# Mutating a minibinder against a Rhizobiaceae DUF6998 domain

A glycine on a strand of the target offers its backbone to the binder, with hydrophobic side chains and a pair of helices close by. The target is a DUF6998 domain-containing protein from Rhizobiaceae, possibly a single domain of it, and the binder has 63 residues. All structures and binding outcomes here are computed, and none comes from an assay.

Target sequence: MPDVILRLVEAHQAVVKHYESSRRTFTLDGKLIGDIGEAVACELFDIELSTSNDHGIDAYAKDGRSVQIKATATSGNPMFRPVEKRADHLIFLGLDLKCGIGRVLYNGPEHLVLRDMPSEWSDQRPVSKRALRKAIEDQPPRSELPRRKV

Starting binder sequence: QEEIFPFSPELIARVILRQMREGYLTNPDYREELRKHSPELAEIFEKYKDDDAFEEFLKKLRQ

Here is the predicted structure of the unmutated complex.
Amino acid sequence: MPDVILRLVEAHQAVVKHYESSRRTFTLDGKLIGDIGEAVACELFDIELSTSNDHGIDAYAKDGRSVQIKATATSGNPMFRPVEKRADHLIFLGLDLKCGIGRVLYNGPEHLVLRDMPSEWSDQRPVSKRALRKAIEDQPPRSELPRRKV
Amino acid sequence: QEEIFPFSPELIARVILRQMREGYLTNPDYREELRKHSPELAEIFEKYKDDDAFEEFLKKLRQ
């Protein structure tokens, strides 16, 4: 099963590479990784994808929390854009498509992850691994969304 | 520590196939290159140009 995923990724990248001037090994475009992350998060957690146009909110949890979902297929940092509405909660996933395993890299209040962002910004900005570790240390007890029961 | 989990290859394959189909149907350069690289996938996307038919096809895959 993981091998089928890898073959599909390679086929897609081979097609993309042919009409681009540069090659990016083992890299998916951001929309594809985002769509995968949302699908995986909905399988892991009891959340429902939003149908609204609120760009900072991807889903809602059963308890009413708004959720943003971020995913990376590399060891890269999560990237954020300035938005008018921020989610209450962040799910950040690391996905290893070769091995067919993932990691929950953050499951907690989004504001803790973004607290060092400038009051005004216009471009996409990364949150460092240090900021993520600090947010994990500082998050309140029981702030995580629970995994779905098997 | 980080929570580790397996993820469904079937679900991920469906996401990838939907994105490839969209590229095939909307981008002539992508379409031409996909025909060269994977004529089997191109044939599937030609056969299932209708969205409902394609979603039915994905449900049958169950792999």

In the starting model, binder E3, F5 and F7 form backbone hydrogen bonds with target V104, that glycine (G102) and G100, respectively. The binder's first helix lies across target I5, L8, L32 and I36, and its second meets target H12, V15, H18 and Y19. Each step mutates the working design, meaning the best one so far.

## Step 1: I44T

Predicted binding by the I44T variant resembles that of the working design. Position 44, in the binder's third helix, makes no steady target contact as isoleucine or as the more polar threonine, which probably explains the tolerance. The mutation is not kept.

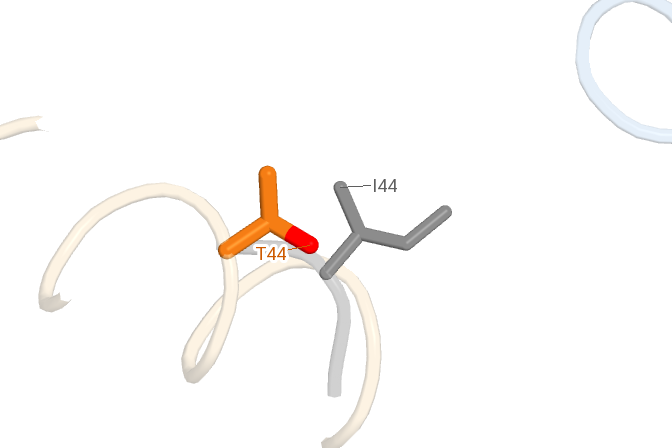
I44T, with no target residue near enough to draw; close-ups show the old side chain in gray, the new in orange and target residues in blue. Throughout, dashed lines are the polar contacts of just the one model drawn; the text goes by what most predictions agree on, which may be fewer bonds.

## Step 2: L41E

L41E brings no predicted change in binding. In the third helix, leucine rests against target L8. Glutamate keeps that contact and adds a salt bridge to target R7, while binder H37 loses target A11. The charge pair may only offset the cost of placing a carboxylate beside a leucine. L41 stays.

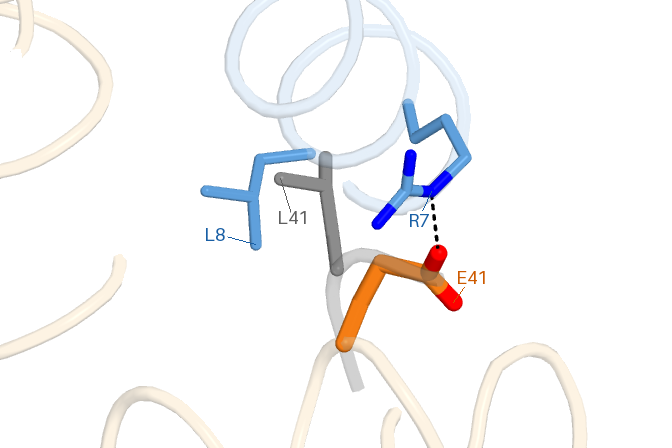
L41E with target R7 and L8.

## Step 3: F7I

When F7I is introduced, predicted binding improves. In the loop after the binder's strand, phenylalanine contacts target V40, L95, D96, L97, G100 and I101. Isoleucine gives up V40, D96 and L97, adds G102 and preserves the backbone hydrogen bond to G100. A compact, branched side chain may fit this strand edge better than a ring. Binder Q19 also gains hydrogen bonds to target D35 and the K31 backbone. F7I enters the working design.

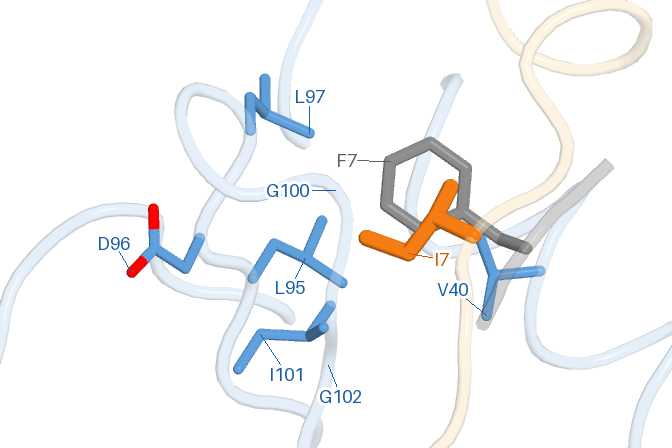
F7I with target V40, L95, D96, L97 and G100 to G102.

## Step 4: T26R

The T26R variant is predicted to bind much like the working design. Neither side chain at this first-helix position holds a steady target contact, so the added charge has no evident partner. The mutation is set aside.

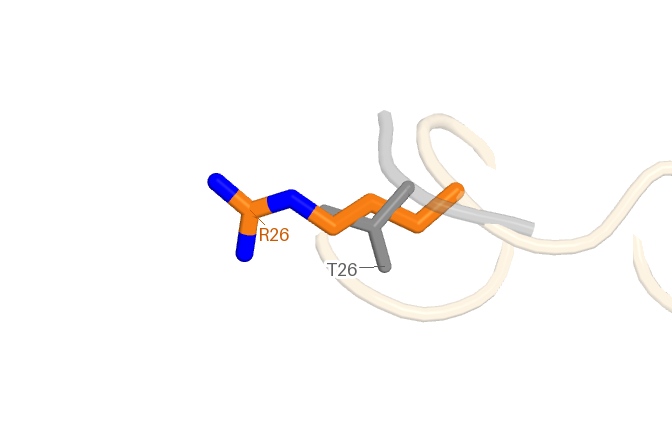
T26R, with no target residue near enough to draw.

## Step 5: Y30H

Y30H yields no change in modelled binding. In the second helix, tyrosine hydrogen-bonds to target H12 and lies against H12, V15 and F26. Histidine contacts target V15 and Y19 instead, while binder Q19 picks up a hydrogen bond to target H12. That exchange may compensate for the loss. Y30 remains.

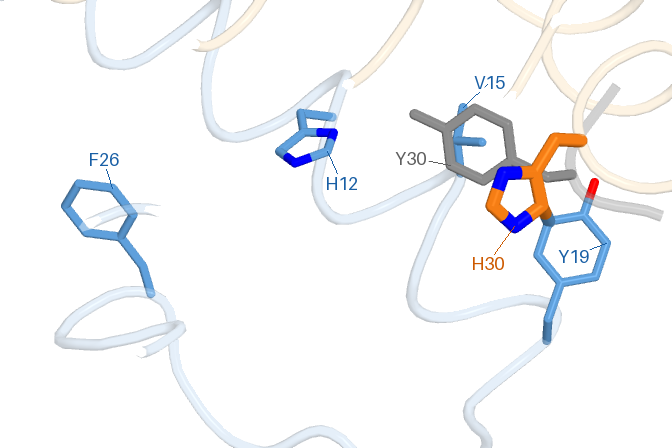
Y30H with target H12, V15, Y19 and F26.

## Step 6: H37I

With H37I in place, predicted binding holds steady. This second-helix position trades contact with target A11 for A14 and V15. Isoleucine suits these small nonpolar residues chemically, but the shift brings no evident advantage and is not adopted.

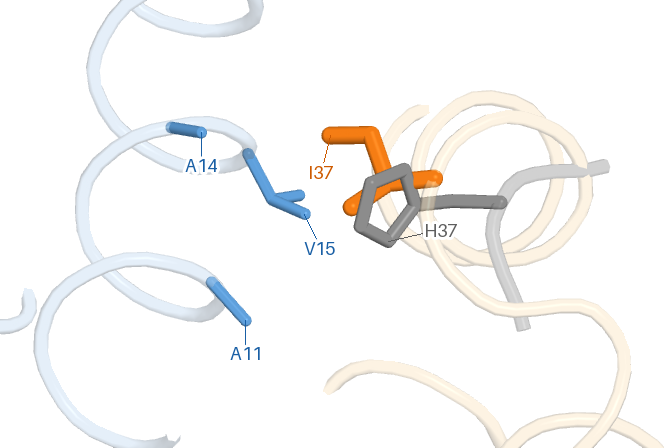
H37I with target A11, A14 and V15.

## Step 7: P6Q

Computed binding by the P6Q variant matches that of the working design. Proline and glutamine both only graze target G100 and I101, suggesting that this strand position contributes little through its side chain. P6 stays.

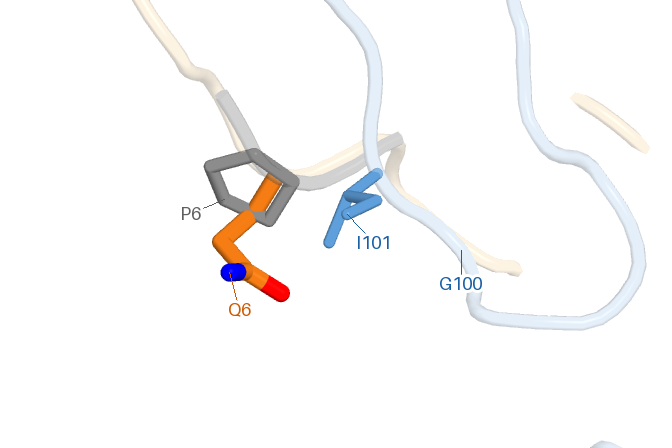
P6Q with target G100 and I101.

## Step 8: A13R

A13R makes no predicted difference. Alanine in the first helix skims target I5 and L8, and arginine extends this marginal contact to V4. These hydrophobic residues offer no complementary charge, and the mutation is dropped.

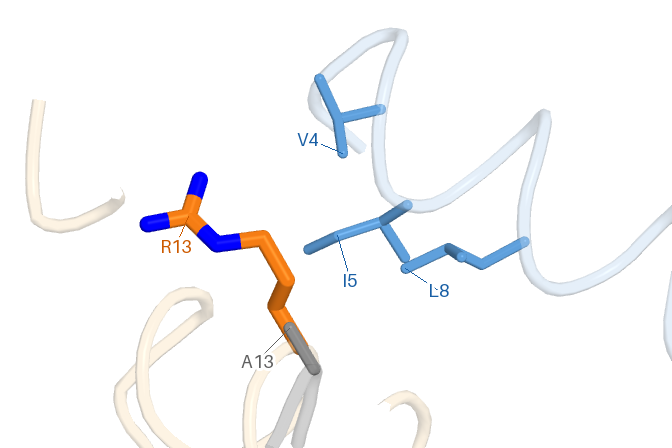
A13R with target V4, I5 and L8.

## Step 9: P9A, Q19H, T26R and S38D

When P9A, Q19H, T26R and S38D are introduced together, predicted binding improves. Early in the first helix, position 9 moves its contact from target P2 to I5. Further along, H19 lies against target K31 and L32, giving up glutamine's hydrogen bonds to D35 and the K31 backbone. R26 makes no steady contact, and loop residue D38 brushes target A11, which serine did not.

Binder I16 and L34 also gain contact with target L32 and V15, respectively, so closer helix packing is a possible explanation. T26R was neutral alone, and no single mutation can be credited. All four are carried forward.

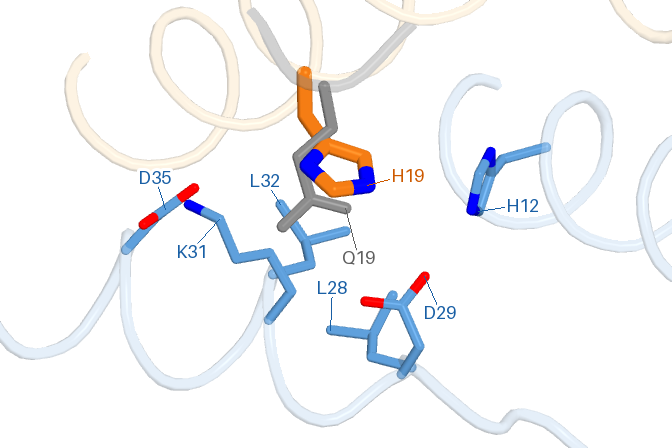
Q19H with target H12, L28, D29, K31, L32 and D35.

## Step 10: D29G

Predicted binding by the D29G variant is similar to that of the working design. Removing this second-helix side chain leaves only a slight touch on target Y19, so aspartate's packing there appears dispensable. D29 is retained.

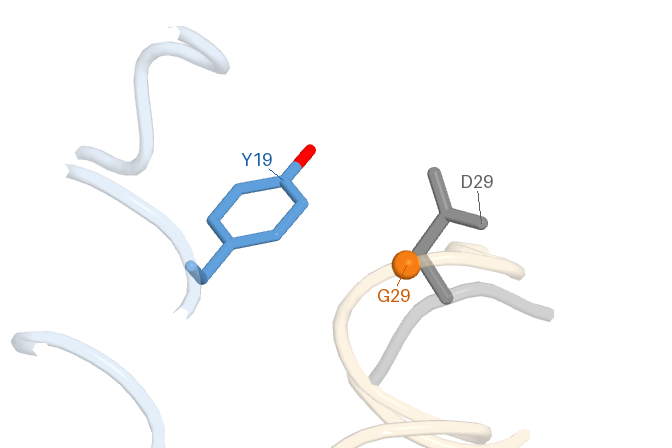
D29G with target Y19.

## Step 11: A9P, D29G, E33A and H37V

Together, A9P, D29G, E33A and H37V produce no predicted change. The restored proline contacts target P2 in place of I5, and G29 again only grazes target Y19. In the second helix, A33 keeps contact with target V15 and H18 but loses glutamate's hydrogen bond to H18. V37 settles against target A11, A14 and V15, where histidine only skimmed A14. Gains and losses may cancel, or all may be minor. None is kept.

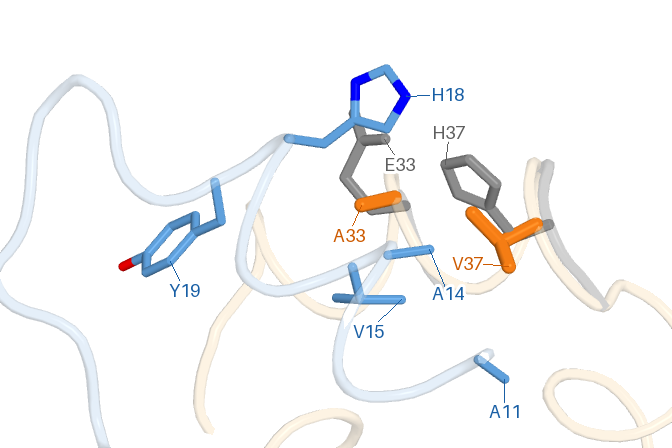
E33A and H37V with target A11, A14, V15, H18 and Y19.

## Step 12: E33L

When E33L is introduced, computed binding stays level. Leucine cannot hydrogen-bond to target H18, but it keeps the contacts with V15 and H18 and reaches Y19. The hydrogen bond again appears unnecessary. E33 stays.

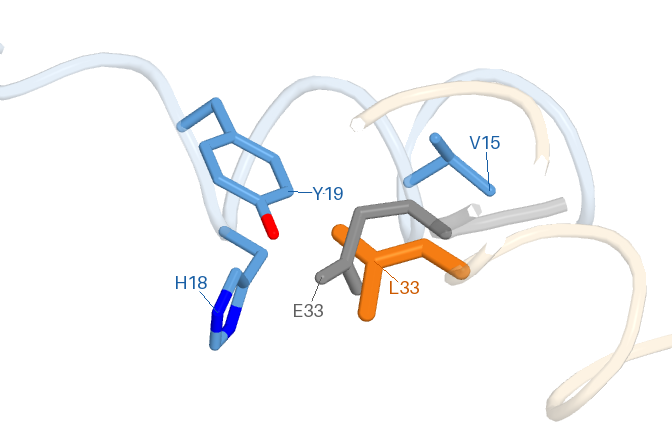
E33L with target V15, H18 and Y19.

## Step 13: P6R

The P6R variant is expected to bind about as well as the working design. Arginine, like proline, scarcely reaches target G100. As with glutamine earlier, the side chain seems to matter little, and the mutation is not kept.

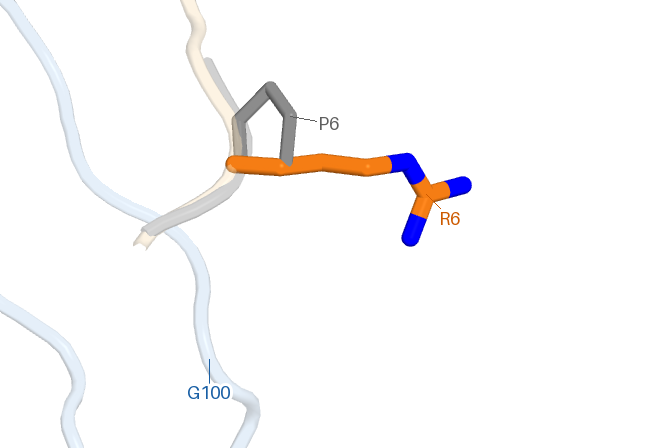
P6R with target G100.

## Step 14: Q1R, F5Y, L17V and E33M

The combination of Q1R, F5Y, L17V and E33M is a predicted regression. At the previously unengaged N-terminus, R1 contacts target I136 and Q139 and forms a salt bridge with E144. On the strand, Y5 keeps the backbone bond to target G102 and most of phenylalanine's contacts, but loses L93. In the first helix, the shorter V17 nearly loses target L8, and in the second, M33 drops the hydrogen bond to target H18.

Since position 33 has tolerated that loss before, likelier causes are a hydroxyl in the hydrophobic pocket or thinner packing on target L8, though neither is tested alone. The set is discarded.

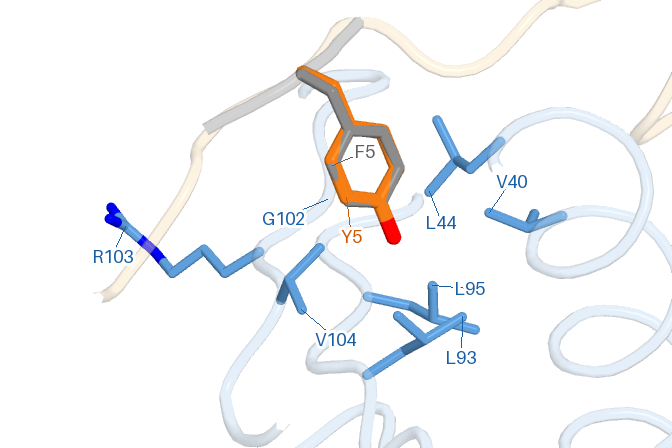
F5Y with target V40, L44, L93, L95 and G102 to V104.

## Step 15: E2P

With E2P, predicted binding improves. Glutamate in the N-terminal loop has no steady target contact in the working design, whereas proline sits against target L105. Its nonpolar ring suits leucine and may also stiffen the segment leading into the strand. E2P joins the working design.

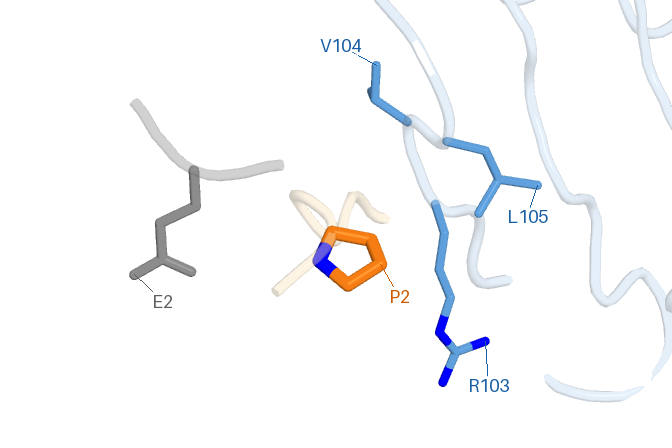
E2P with target R103, V104 and L105, the old binder laid onto the new pose.

## Step 16: L11I, I16Y, N27D and E33L

Predicted binding by the variant carrying L11I, I16Y, N27D and E33L trails that of the working design. In the first helix, I11 adds target E43 to the contacts with A39 and V40. Y16 keeps target L8 and L32 and spreads onto V9, H12 and I36. Loop residue D27 preserves asparagine's hydrogen bond to target Y19, while L33 loses the bond to target H18.

Elsewhere, polar contacts appear, including a salt bridge from binder E40 to target R7, but binder A9 and H37 lose target M1 and V15, respectively. The contacts do not clearly explain the decline. The bulky tyrosine may crowd the helices, although it is not tested alone. None of these mutations is retained.

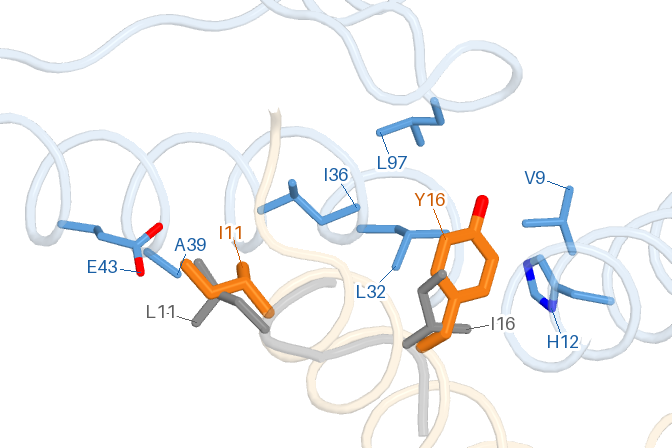
I16Y and L11I with target V9, H12, L32, I36, A39, E43 and L97.

## Step 17: I4V

I4V leaves modelled binding essentially unchanged. On the strand, isoleucine grazes target G102 and R103, while valine rests more fully against R103. Both are β-branched and suit a strand, which may make them interchangeable. I4 stays.

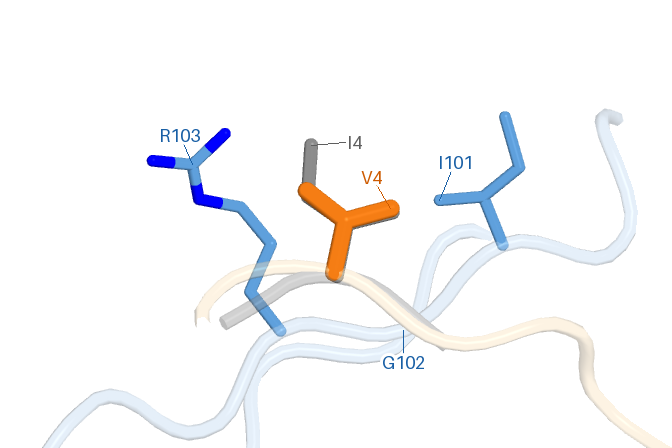
I4V with target I101, G102 and R103.

## Step 18: I12V

When I12V is introduced, predicted binding improves. Valine in the first helix keeps isoleucine's contacts with target I5 and I36 and adds L97. Removing a methyl group plausibly lets the helix sit closer to this hydrophobic patch. The mutation is kept.

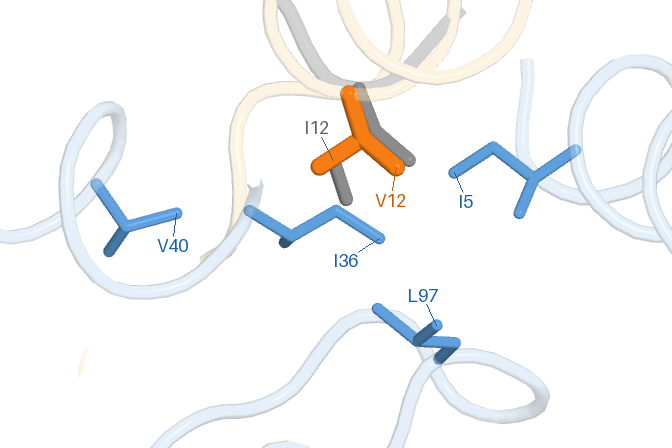
I12V with target I5, I36, V40 and L97.

## The resulting design

The best design carries E2P, F7I, P9A, I12V, Q19H, T26R and S38D. It is predicted to bind far better than the starting design, and its interface is modelled with confidence. In this model, binder H19 also hydrogen-bonds to target D29, and binder D38 forms a salt bridge with target R7.

Final binder sequence: QPEIFPISAELVARVILRHMREGYLRNPDYREELRKHDPELAEIFEKYKDDDAFEEFLKKLRQ

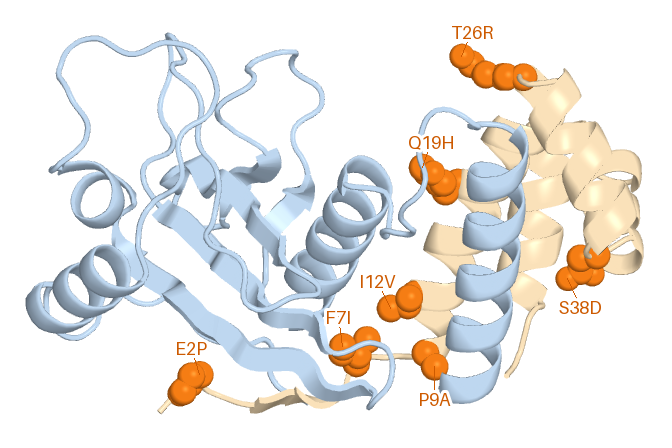
The final complex, with the target in pale blue, the binder in pale orange and side chains that differ from the start as orange spheres.

## What the predictions favor

The predictions favor a binder whose residues 3, 5 and 7 pair their backbone with target V104, G102 and G100. In the best design, binder F5 fills the pocket formed by target V40, L44 and L93, and binder E3 pairs with target R147. The clearest preferences, each shown by a single mutation, are for compact nonpolar side chains: proline at position 2 against target L105, isoleucine at 7 beside target L95, and valine at 12 among target I5, I36 and L97.

Aliphatic residues at binder positions 11, 15, 16 and 17 cover the target's helices, with H19 against target K31 and L32. Binder positions 29, 30, 33 and 37 contact the target but tolerate the substitutions tried, as do the more peripheral 4, 6, 13, 26, 41 and 44.

Tyrosine at 5 or 16 and a shorter side chain at 17 warrant caution, although each appears only within a group of mutations predicted to weaken binding. Added salt bridges or broader contact do not reliably help, and the predictions instead favor a close hydrophobic fit around an intact strand pairing.